User: The target is chloroplastic GCN5-related N-acetyltransferase 10 (GNAT10) from Arabidopsis thaliana.

Target sequence: CASTESLTSLTQNNAAEIELKYLVSQHGWDVRRLNRDDEDEIRRVSLVQAEAFHIPLALFDDFFFMFFQAEVLSALLYKLKNSPPDRYACLVAEQTSETETLSSSSVVGVVDVTAQTESSVLRYFPGVEEYLYVSGLAVSKSQRRKKMASTLLKACDVLCYLWGFKLLALRAYEDDAAARNLYSNAGYSVVETDPLWTSTWIGRKRRVLMSKRFS

Starting antibody Fv, numbered sequentially along each chain: VH: EVQLVESGGGLVQPGGSLRLSCAASGFTFSAYFIHWVRQAPGKGLEWVAYIDPDSGRTYYADSVKGRFTISADTSKNTAYLQMNSLRAEDTAVYYCAREWDIPQAFDIWGQGTLVTVSS VL: DIQMTQSPSSLSASVGDRVTITCRASQTITSWLNWYQQKPGKAPKLLIMAASSLQSGVPSRFSGSRSGTDFTLTISSLQPEDFATYYCQQSWDTPSTFGQGTKVEIK

Here is the predicted structure of the unmutated complex.
Amino acid sequence: CASTESLTSLTQNNAAEIELKYLVSQHGWDVRRLNRDDEDEIRRVSLVQAEAFHIPLALFDDFFFMFFQAEVLSALLYKLKNSPPDRYACLVAEQTSETETLSSSSVVGVVDVTAQTESSVLRYFPGVEEYLYVSGLAVSKSQRRKKMASTLLKACDVLCYLWGFKLLALRAYEDDAAARNLYSNAGYSVVETDPLWTSTWIGRKRRVLMSKRFS
Amino acid sequence: EVQLVESGGGLVQPGGSLRLSCAASGFTFSAYFIHWVRQAPGKGLEWVAYIDPDSGRTYYADSVKGRFTISADTSKNTAYLQMNSLRAEDTAVYYCAREWDIPQAFDIWGQGTLVTVSS
Amino acid sequence: DIQMTQSPSSLSASVGDRVTITCRASQTITSWLNWYQQKPGKAPKLLIMAASSLQSGVPSRFSGSRSGTDFTLTISSLQPEDFATYYCQQSWDTPSTFGQGTKVEIK
């Protein structure tokens, strides 16, 4: 018989406890949900995301980066405000410390997890009505190869299990072999390399849909 | 060429001590966790310990905790396993192995060094 | 600690046979399971990462799959060089643990 305790424990009190609980603690990294009441942490997370995905410009780059970071922060605030706690999480990685865990100064890695029902994904998975979408995986350059990415990806797996989803999905750019190999080594398989192989746009990068099944 | 070479194995009496070395070449030593995995004669693989050479963070199997100490010298690209209070059940071939971060698999192994604990 | 239980502990097979080895985890480890091959007197060699991803240079006759906490290594057509002992290793949680091994012998 299937256990419903983990999902039914998302009452107001249980949801607050779950938000503060570490999902994965390994190798000196603690991964937890972003504390939505900590404005400094929210800003630090948006900076980590912006630095990871910013495309530097030759001129006035600092000016454009500030606008990009503001856009990232705005999107994060919107998701935090408008998403149920069992359908969205921003996961943060921080170094294990003796200090209480809500300090935003220690956050060095992030990933978003969002429940979705997009037909562009579901058409490949008969019998699946919704999935968790992994996006925005960002790890500081100085922390690569120190198990932060693996700890964040394991936390995505934990969340998928706890929320009762059968499928994790993500997209990586087709020309980003490093990202595709990273996700493949984490158990994601390519679902669609080029299902609509028609070139759609000049200057647009193609993405590869990757997935990981849980049953 | 990526390579790990163990040394320091031998015959030792129960209660004795022995220090194993794992010399690395062909890769950036401080970028990878180094593990010790042992295999008793005719038996399976048993994980022993790891070290992150960059931070010095370590972890030990319960069967060796308090008796074994793993360390690393990044200037020599070498990991060490100090084994104290040795017991007959510590008799095994000891391998060092490099861990590939994702999925934390052991992609490079040394040839192994035999430790025999017997009176 | 997560216990990994392999079955069978040994099997006999002929060249060309399809061989299946199973590894069961004592709790969910999602896809964080790796497979190794070890020949007598040699160190283990990584075959499969993350349940199903073949390591570079590993023949395509090897494959891996997962169903829940059950993991399967399959050799579709056994070759003379495949007679060895095979181990699974969970990399989900520390300490990392191995199955007890499956010896594949010549019939």

Nothing here comes from an assay, since every structure and effect on binding is a model's prediction.

Would heavy-chain D101→I be expected to raise or lower binding?

Advisor: Lower it sharply, most likely. This CDR-H3 aspartate rests against target K147 and hydrogen-bonds to S150. With isoleucine there is no reliable pose, which suggests that a hydrocarbon side chain suits this polar, positively charged patch poorly. The starting design remains the incumbent, the best so far.

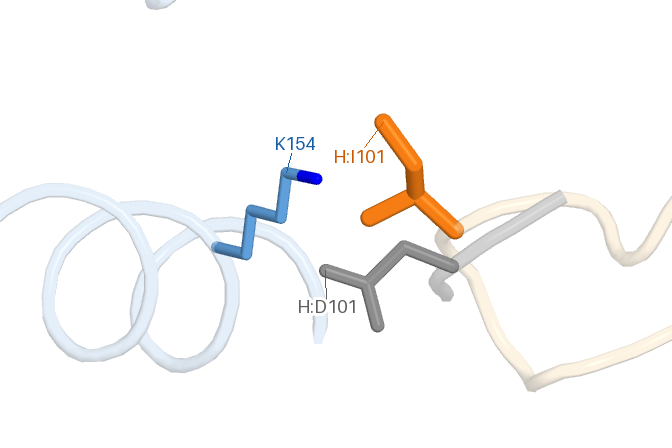
Heavy-chain D101→I near target K154, with the old binder overlaid on the new pose, the old side chain gray, the new orange and target residues blue. The close-ups each come from a single predicted structure, whose polar contacts are dashed; some don't hold up in repeat predictions, and the text doesn't count them.

User: Could heavy-chain R57→Y give a tighter predicted hold?

Advisor: Yes, a tighter hold is expected, and this variant becomes the incumbent. In CDR-H2, both residues lie against target H27 and G28, but tyrosine adds a hydrogen bond to the G28 backbone, while heavy-chain Y50 gains one to H27. Removing a positive charge near the target's basic R144–K147 loop may also help.

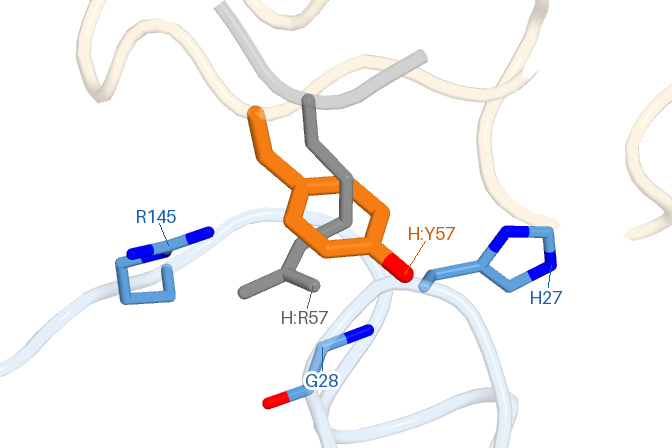
Heavy-chain R57→Y with target H27, G28 and R145.

User: Suppose heavy-chain Q104→M is introduced. What happens to predicted binding?

Advisor: It would probably weaken greatly, so glutamine stays. From CDR-H3, its amide hydrogen-bonds to target S150 and K154. Methionine has similar reach but cannot replace those bonds, which may be why the antibody is no longer placed with confidence.

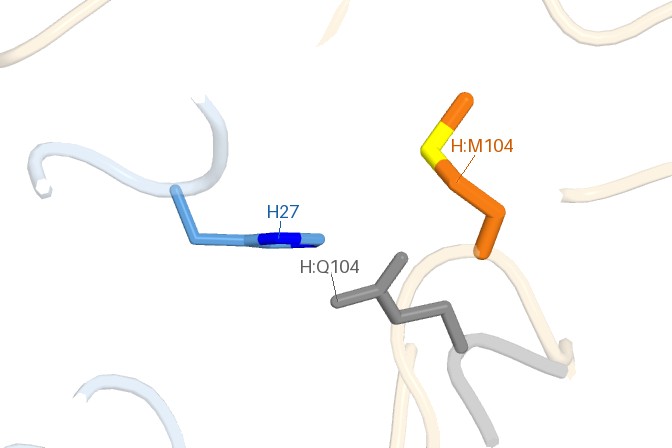
Heavy-chain Q104→M near target H27, with the old binder overlaid on the new pose.

User: Is light-chain T28→Y predicted to raise or lower binding?

Advisor: Lower it, most likely, and it is dropped. The CDR-L1 threonine has no steady contact, whereas tyrosine reaches target L7 and Y161. However, heavy-chain Y57 and D101 lose their hydrogen bonds to the target backbone at G28 and K147, so the local gain seems to cost more elsewhere.

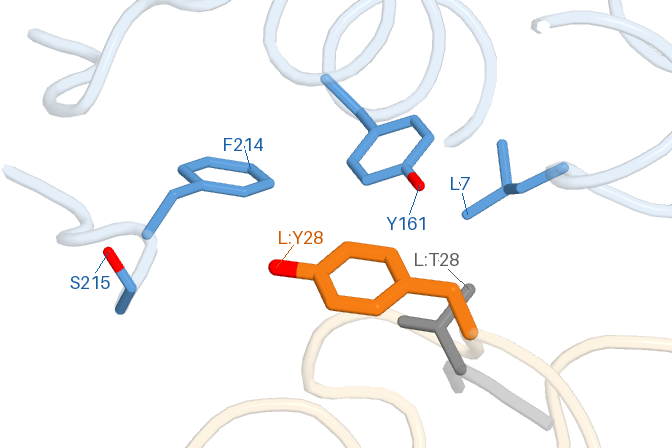
Light-chain T28→Y with target L7, Y161, F214 and S215.

User: Could heavy-chain Q104→E be expected to tighten the hold?

Advisor: Yes, the modelled hold is tighter, and glutamate is carried forward. It keeps the hydrogen bond to target S150, adds one to H27, and turns the bond with K154 into a salt bridge. Nearly the same shape now carries a charge that complements the lysine.

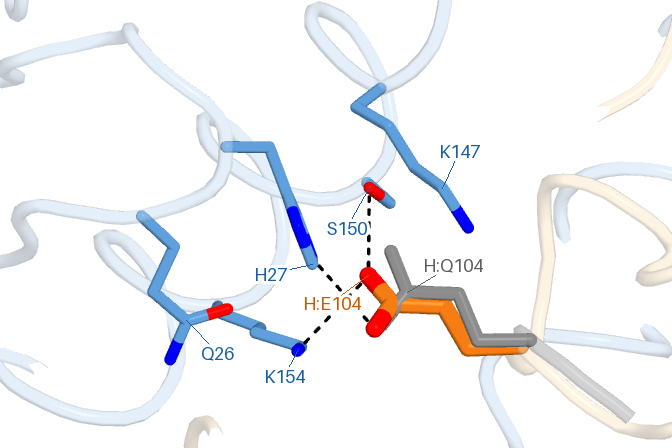
Heavy-chain Q104→E with target Q26, H27, K147, S150 and K154.

User: What happens if light-chain S31→T/S96→Q is introduced?

Advisor: Binding is predicted to improve slightly, and both join the incumbent. In CDR-L1, threonine preserves serine's hydrogen bonds to target K212 and the A186 backbone while adding packing against K212. Position 96 in CDR-L3 has no steady target contact either way. The contacts point toward threonine, but neither substitution is tested alone.

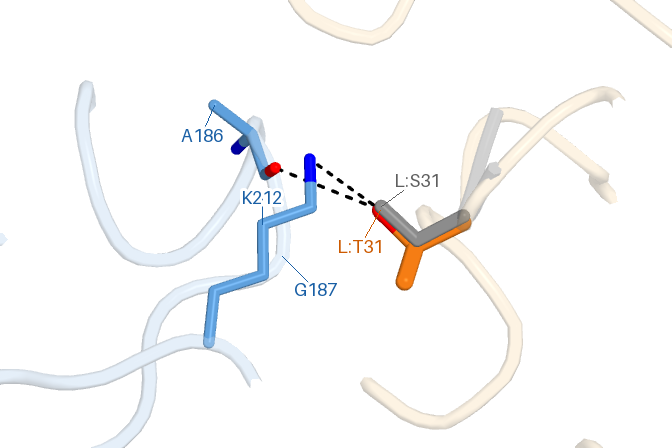
Light-chain S31→T with target A186, G187 and K212.

User: Would heavy-chain S30→Y with light-chain M49→W be expected to raise or lower binding?

Advisor: Neither; it would likely stay about the same, and the incumbent stands. Position 30 in CDR-H1 bonds to target K146 through its backbone, which tyrosine preserves. In the light-chain framework, methionine only grazes target N185, while tryptophan covers S184 and N185. Lost heavy-chain contacts with target H27 and G28 may offset that gain.

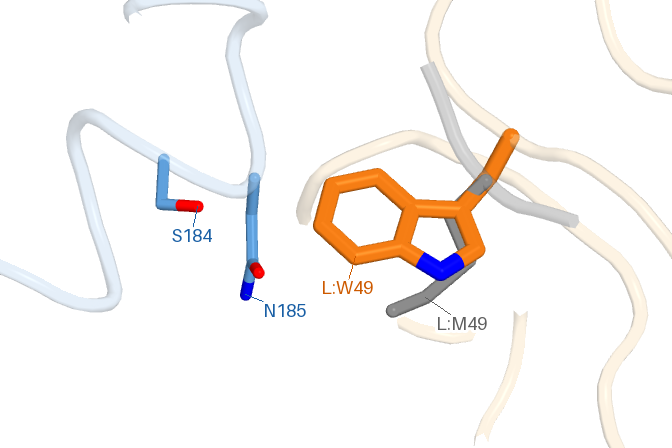
Light-chain M49→W with target S184 and N185.

User: Could light-chain T28→W/M49→H give a firmer modelled hold?

Advisor: No, the predicted hold stays similar, and neither is kept. T28 by now touches target L7, and tryptophan extends that to D157, Y161 and F214. Histidine hydrogen-bonds to target N185. Meanwhile, heavy-chain D101 loses its packing on target K147, and heavy-chain E104 parts from target H27, so contacts appear to be traded.

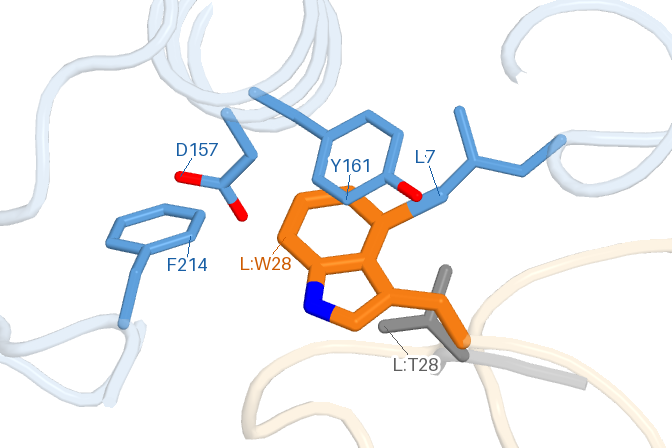
Light-chain T28→W with target L7, D157, Y161 and F214.

User: Suppose the variant carries light-chain T28→L/W92→Q. What then?

Advisor: Binding is expected to weaken, so the incumbent stays. W92 in CDR-L3 lies along the target helix at K154, D157 and V158, with backbone hydrogen bonds to Q26 and K154. Glutamine merely brushes that area. Leucine finds a hydrophobic target patch around Y161, but the pose shifts and heavy-chain I102 leaves target A149 and L182. Losing the broad tryptophan ring is a plausible cause, though it is not isolated.

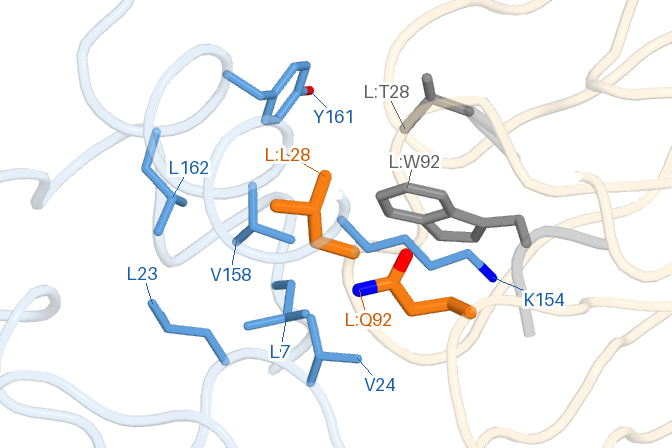
Light-chain T28→L/W92→Q with target L7, L23, V24, K154, V158, Y161 and L162.

User: Is heavy-chain A31→D with light-chain M49→Y expected to raise or lower binding?

Advisor: Raise it slightly, most likely, and both are kept. Tyrosine replaces a glancing contact with packing and a hydrogen bond at target N185, which heavy-chain W100 now also touches. Position 31 in CDR-H1 only skims target K146 before and after, although aspartate could attract it at a distance. Either substitution may contribute.

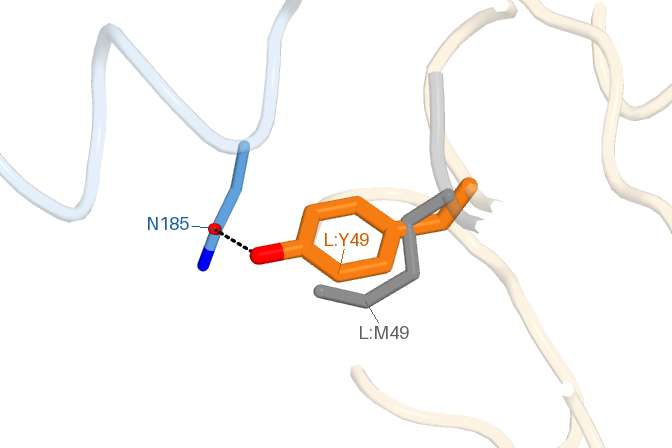
Light-chain M49→Y with target N185.

User: Could heavy-chain E104→Q with light-chain T30→A tighten the predicted hold?

Advisor: No, the computed hold is similar, and the incumbent is unchanged. Glutamine gives up salt bridges to target K147 and K154 but hydrogen-bonds to S150 and K154. Alanine in CDR-L1 still touches target D157 and F214, without threonine's hydrogen bond to D157. Given glutamate's earlier advantage, the contacts do not explain this even result.

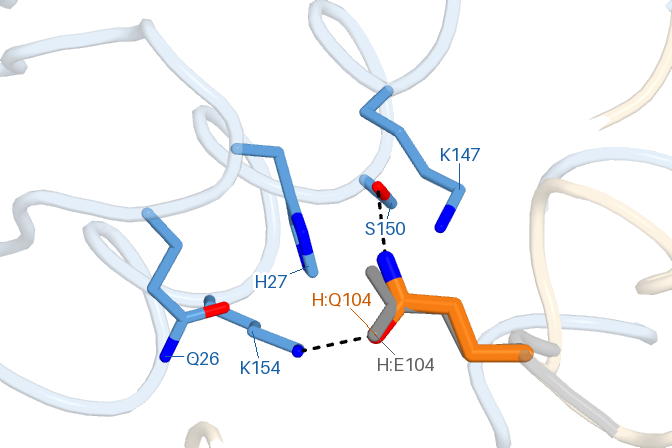
Heavy-chain E104→Q with target Q26, H27, K147, S150 and K154.

User: What would light-chain W32→K/D93→Y do to modelled binding?

Advisor: It would probably weaken severely, with no dependable pose, so both are discarded. W32 in CDR-L1 spans target S150, K154 and A186 and hydrogen-bonds to D157, while D93 in CDR-L3 bonds to target Q26. Lysine removes the ring and could repel target K154, and tyrosine may disrupt the Q26 bond. Their effects cannot be separated.

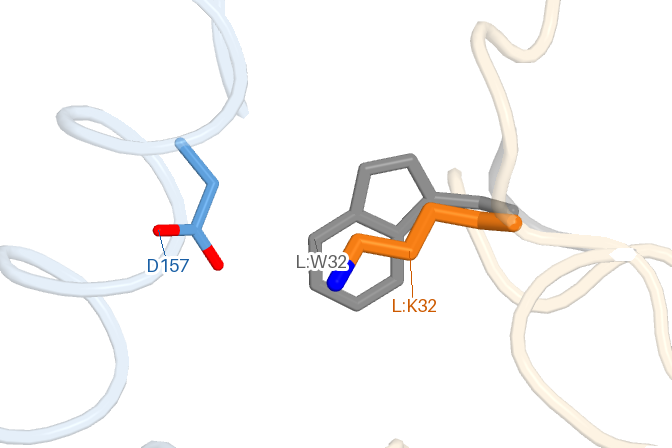
Light-chain W32→K near target D157, with the old binder overlaid on the new pose.

User: Relative to the incumbent, is light-chain A50→Q predicted to raise or lower binding?

Advisor: Most likely neither, so alanine stays. It sits in CDR-L2, just within reach of target S184–G187. Glutamine settles against target A186 and G187 and hydrogen-bonds to K212, but heavy-chain contacts with target H27 are lost, perhaps cancelling the benefit.

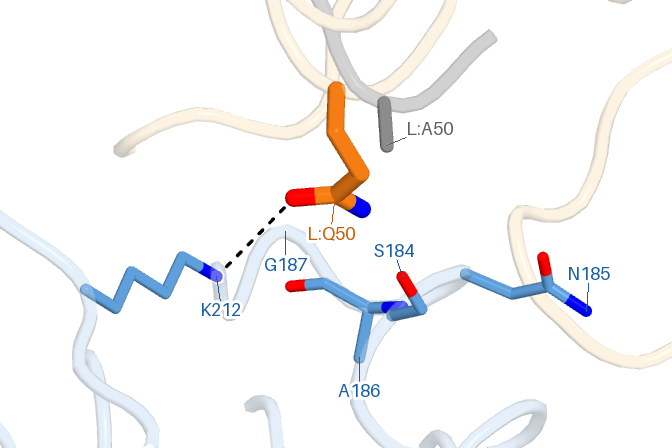
Light-chain A50→Q with target S184, N185, A186, G187 and K212.

User: Could heavy-chain I102→M with light-chain T30→S give a tighter computed hold?

Advisor: Yes, it is predicted to, and this variant takes over as incumbent. In CDR-H3, methionine meets the same target residues as isoleucine, A149, S150, L182, N185 and A186, though its flexible chain might fit them better. Serine keeps the hydrogen bond to target D157, leaves F214, and adds a bond to K212 and, through its own backbone, one to Y161. The gain belongs to the pair.

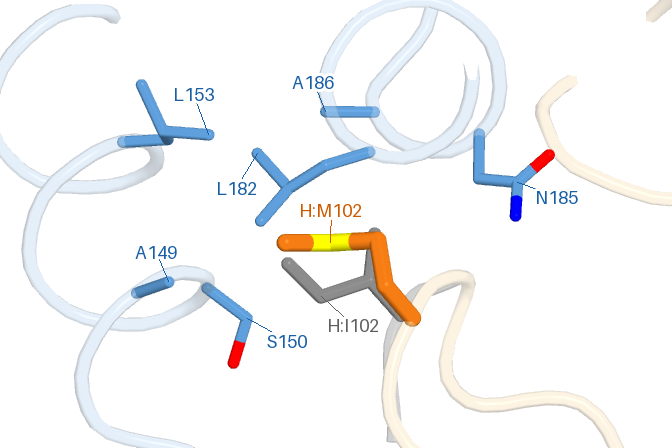
Heavy-chain I102→M with target A149, S150, L153, L182, N185 and A186.

User: Suppose heavy-chain D101→N is introduced. How is binding expected to respond?

Advisor: It would probably fall steeply, so aspartate is retained. Here it lies against target K146 and K147 and hydrogen-bonds to the K147 backbone. Asparagine is polar and nearly the same size, yet yields no trustworthy pose. Together with the isoleucine variant, this suggests that the negative charge itself matters.

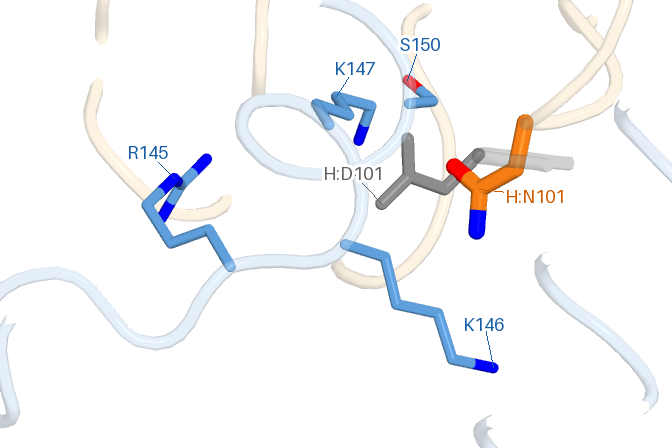
Heavy-chain D101→N with target R145, K146, K147 and S150.

User: Would heavy-chain Y57→L be expected to raise or lower binding?

Advisor: Probably neither, and tyrosine stays. Leucine keeps the contact with target H27 and loses G28, to which the incumbent's tyrosine no longer hydrogen-bonds. Since leucine does about as well, the earlier gain may owe more to removing arginine than to adding a ring.

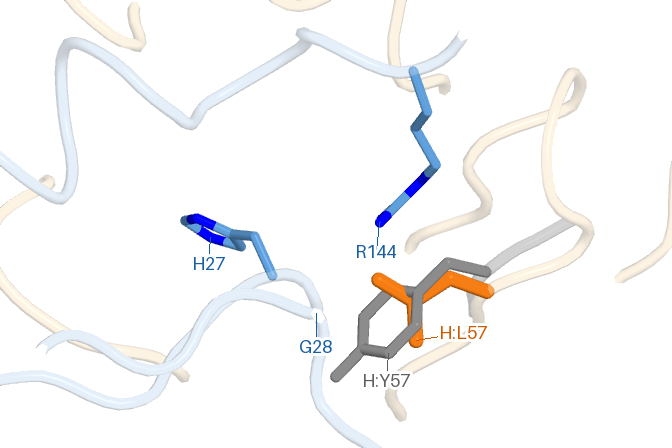
Heavy-chain Y57→L with target H27, G28 and R144.

User: Could light-chain S30→K strengthen the modelled hold?

Advisor: No, a far looser hold is predicted, and serine remains. Its small hydroxyl side chain bonds to target D157 and K212. Lysine might seem a partner for D157, but the pose becomes unreliable. As threonine and alanine are also tolerated, excess length or repulsion from K212 is a reasonable inference.

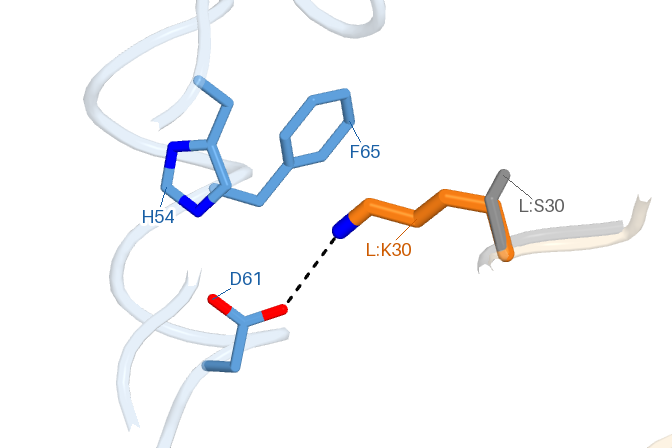
Light-chain S30→K with target H54, D61 and F65, the old binder overlaid on the new pose.

User: Which design ranks highest overall?

Advisor: The incumbent, with heavy-chain A31→D/R57→Y/I102→M/Q104→E and light-chain T30→S/S31→T/M49→Y/S96→Q. It is predicted to bind far better than the start, with a confidently modelled interface.

Final sequence: VH: EVQLVESGGGLVQPGGSLRLSCAASGFTFSDYFIHWVRQAPGKGLEWVAYIDPDSGYTYYADSVKGRFTISADTSKNTAYLQMNSLRAEDTAVYYCAREWDMPEAFDIWGQGTLVTVSS VL: DIQMTQSPSSLSASVGDRVTITCRASQTISTWLNWYQQKPGKAPKLLIYAASSLQSGVPSRFSGSRSGTDFTLTISSLQPEDFATYYCQQSWDTPQTFGQGTKVEIK

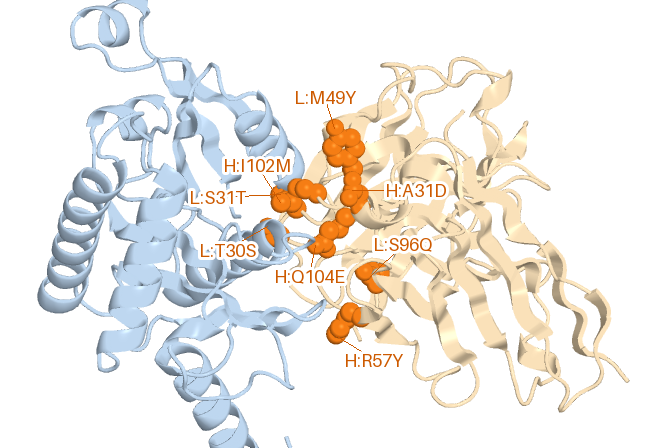
The final complex, with the target pale blue, the binder pale orange and side chains that differ from the start as orange spheres.

User: What does this target want from a binder?

Advisor: The predictions favor acidic heavy-chain residues facing target R144, K146, K147 and K154. Heavy-chain D101 tolerates neither replacement tried, position 104 favors glutamate or at least glutamine's hydrogen bonds, and D52 and E99 supply further salt bridges. Heavy-chain 102 suits a hydrophobic side chain between the target helices, and heavy-chain 57 an uncharged one against target H27.

On the light chain, they favor keeping W32 and W92 around target K154, although each is replaced only alongside another substitution. Small hydroxyl residues suit light-chain 30 and 31 near target D157 and K212, and tyrosine fits light-chain 49 beside target N185.

They disfavor neutralizing heavy-chain D101, making heavy-chain 104 hydrophobic, and putting lysine at light-chain 30 or, less certainly, 32. Extra bulk at light-chain 28 or 50 brings no predicted gain in these variants, where new contacts come with losses elsewhere in the interface.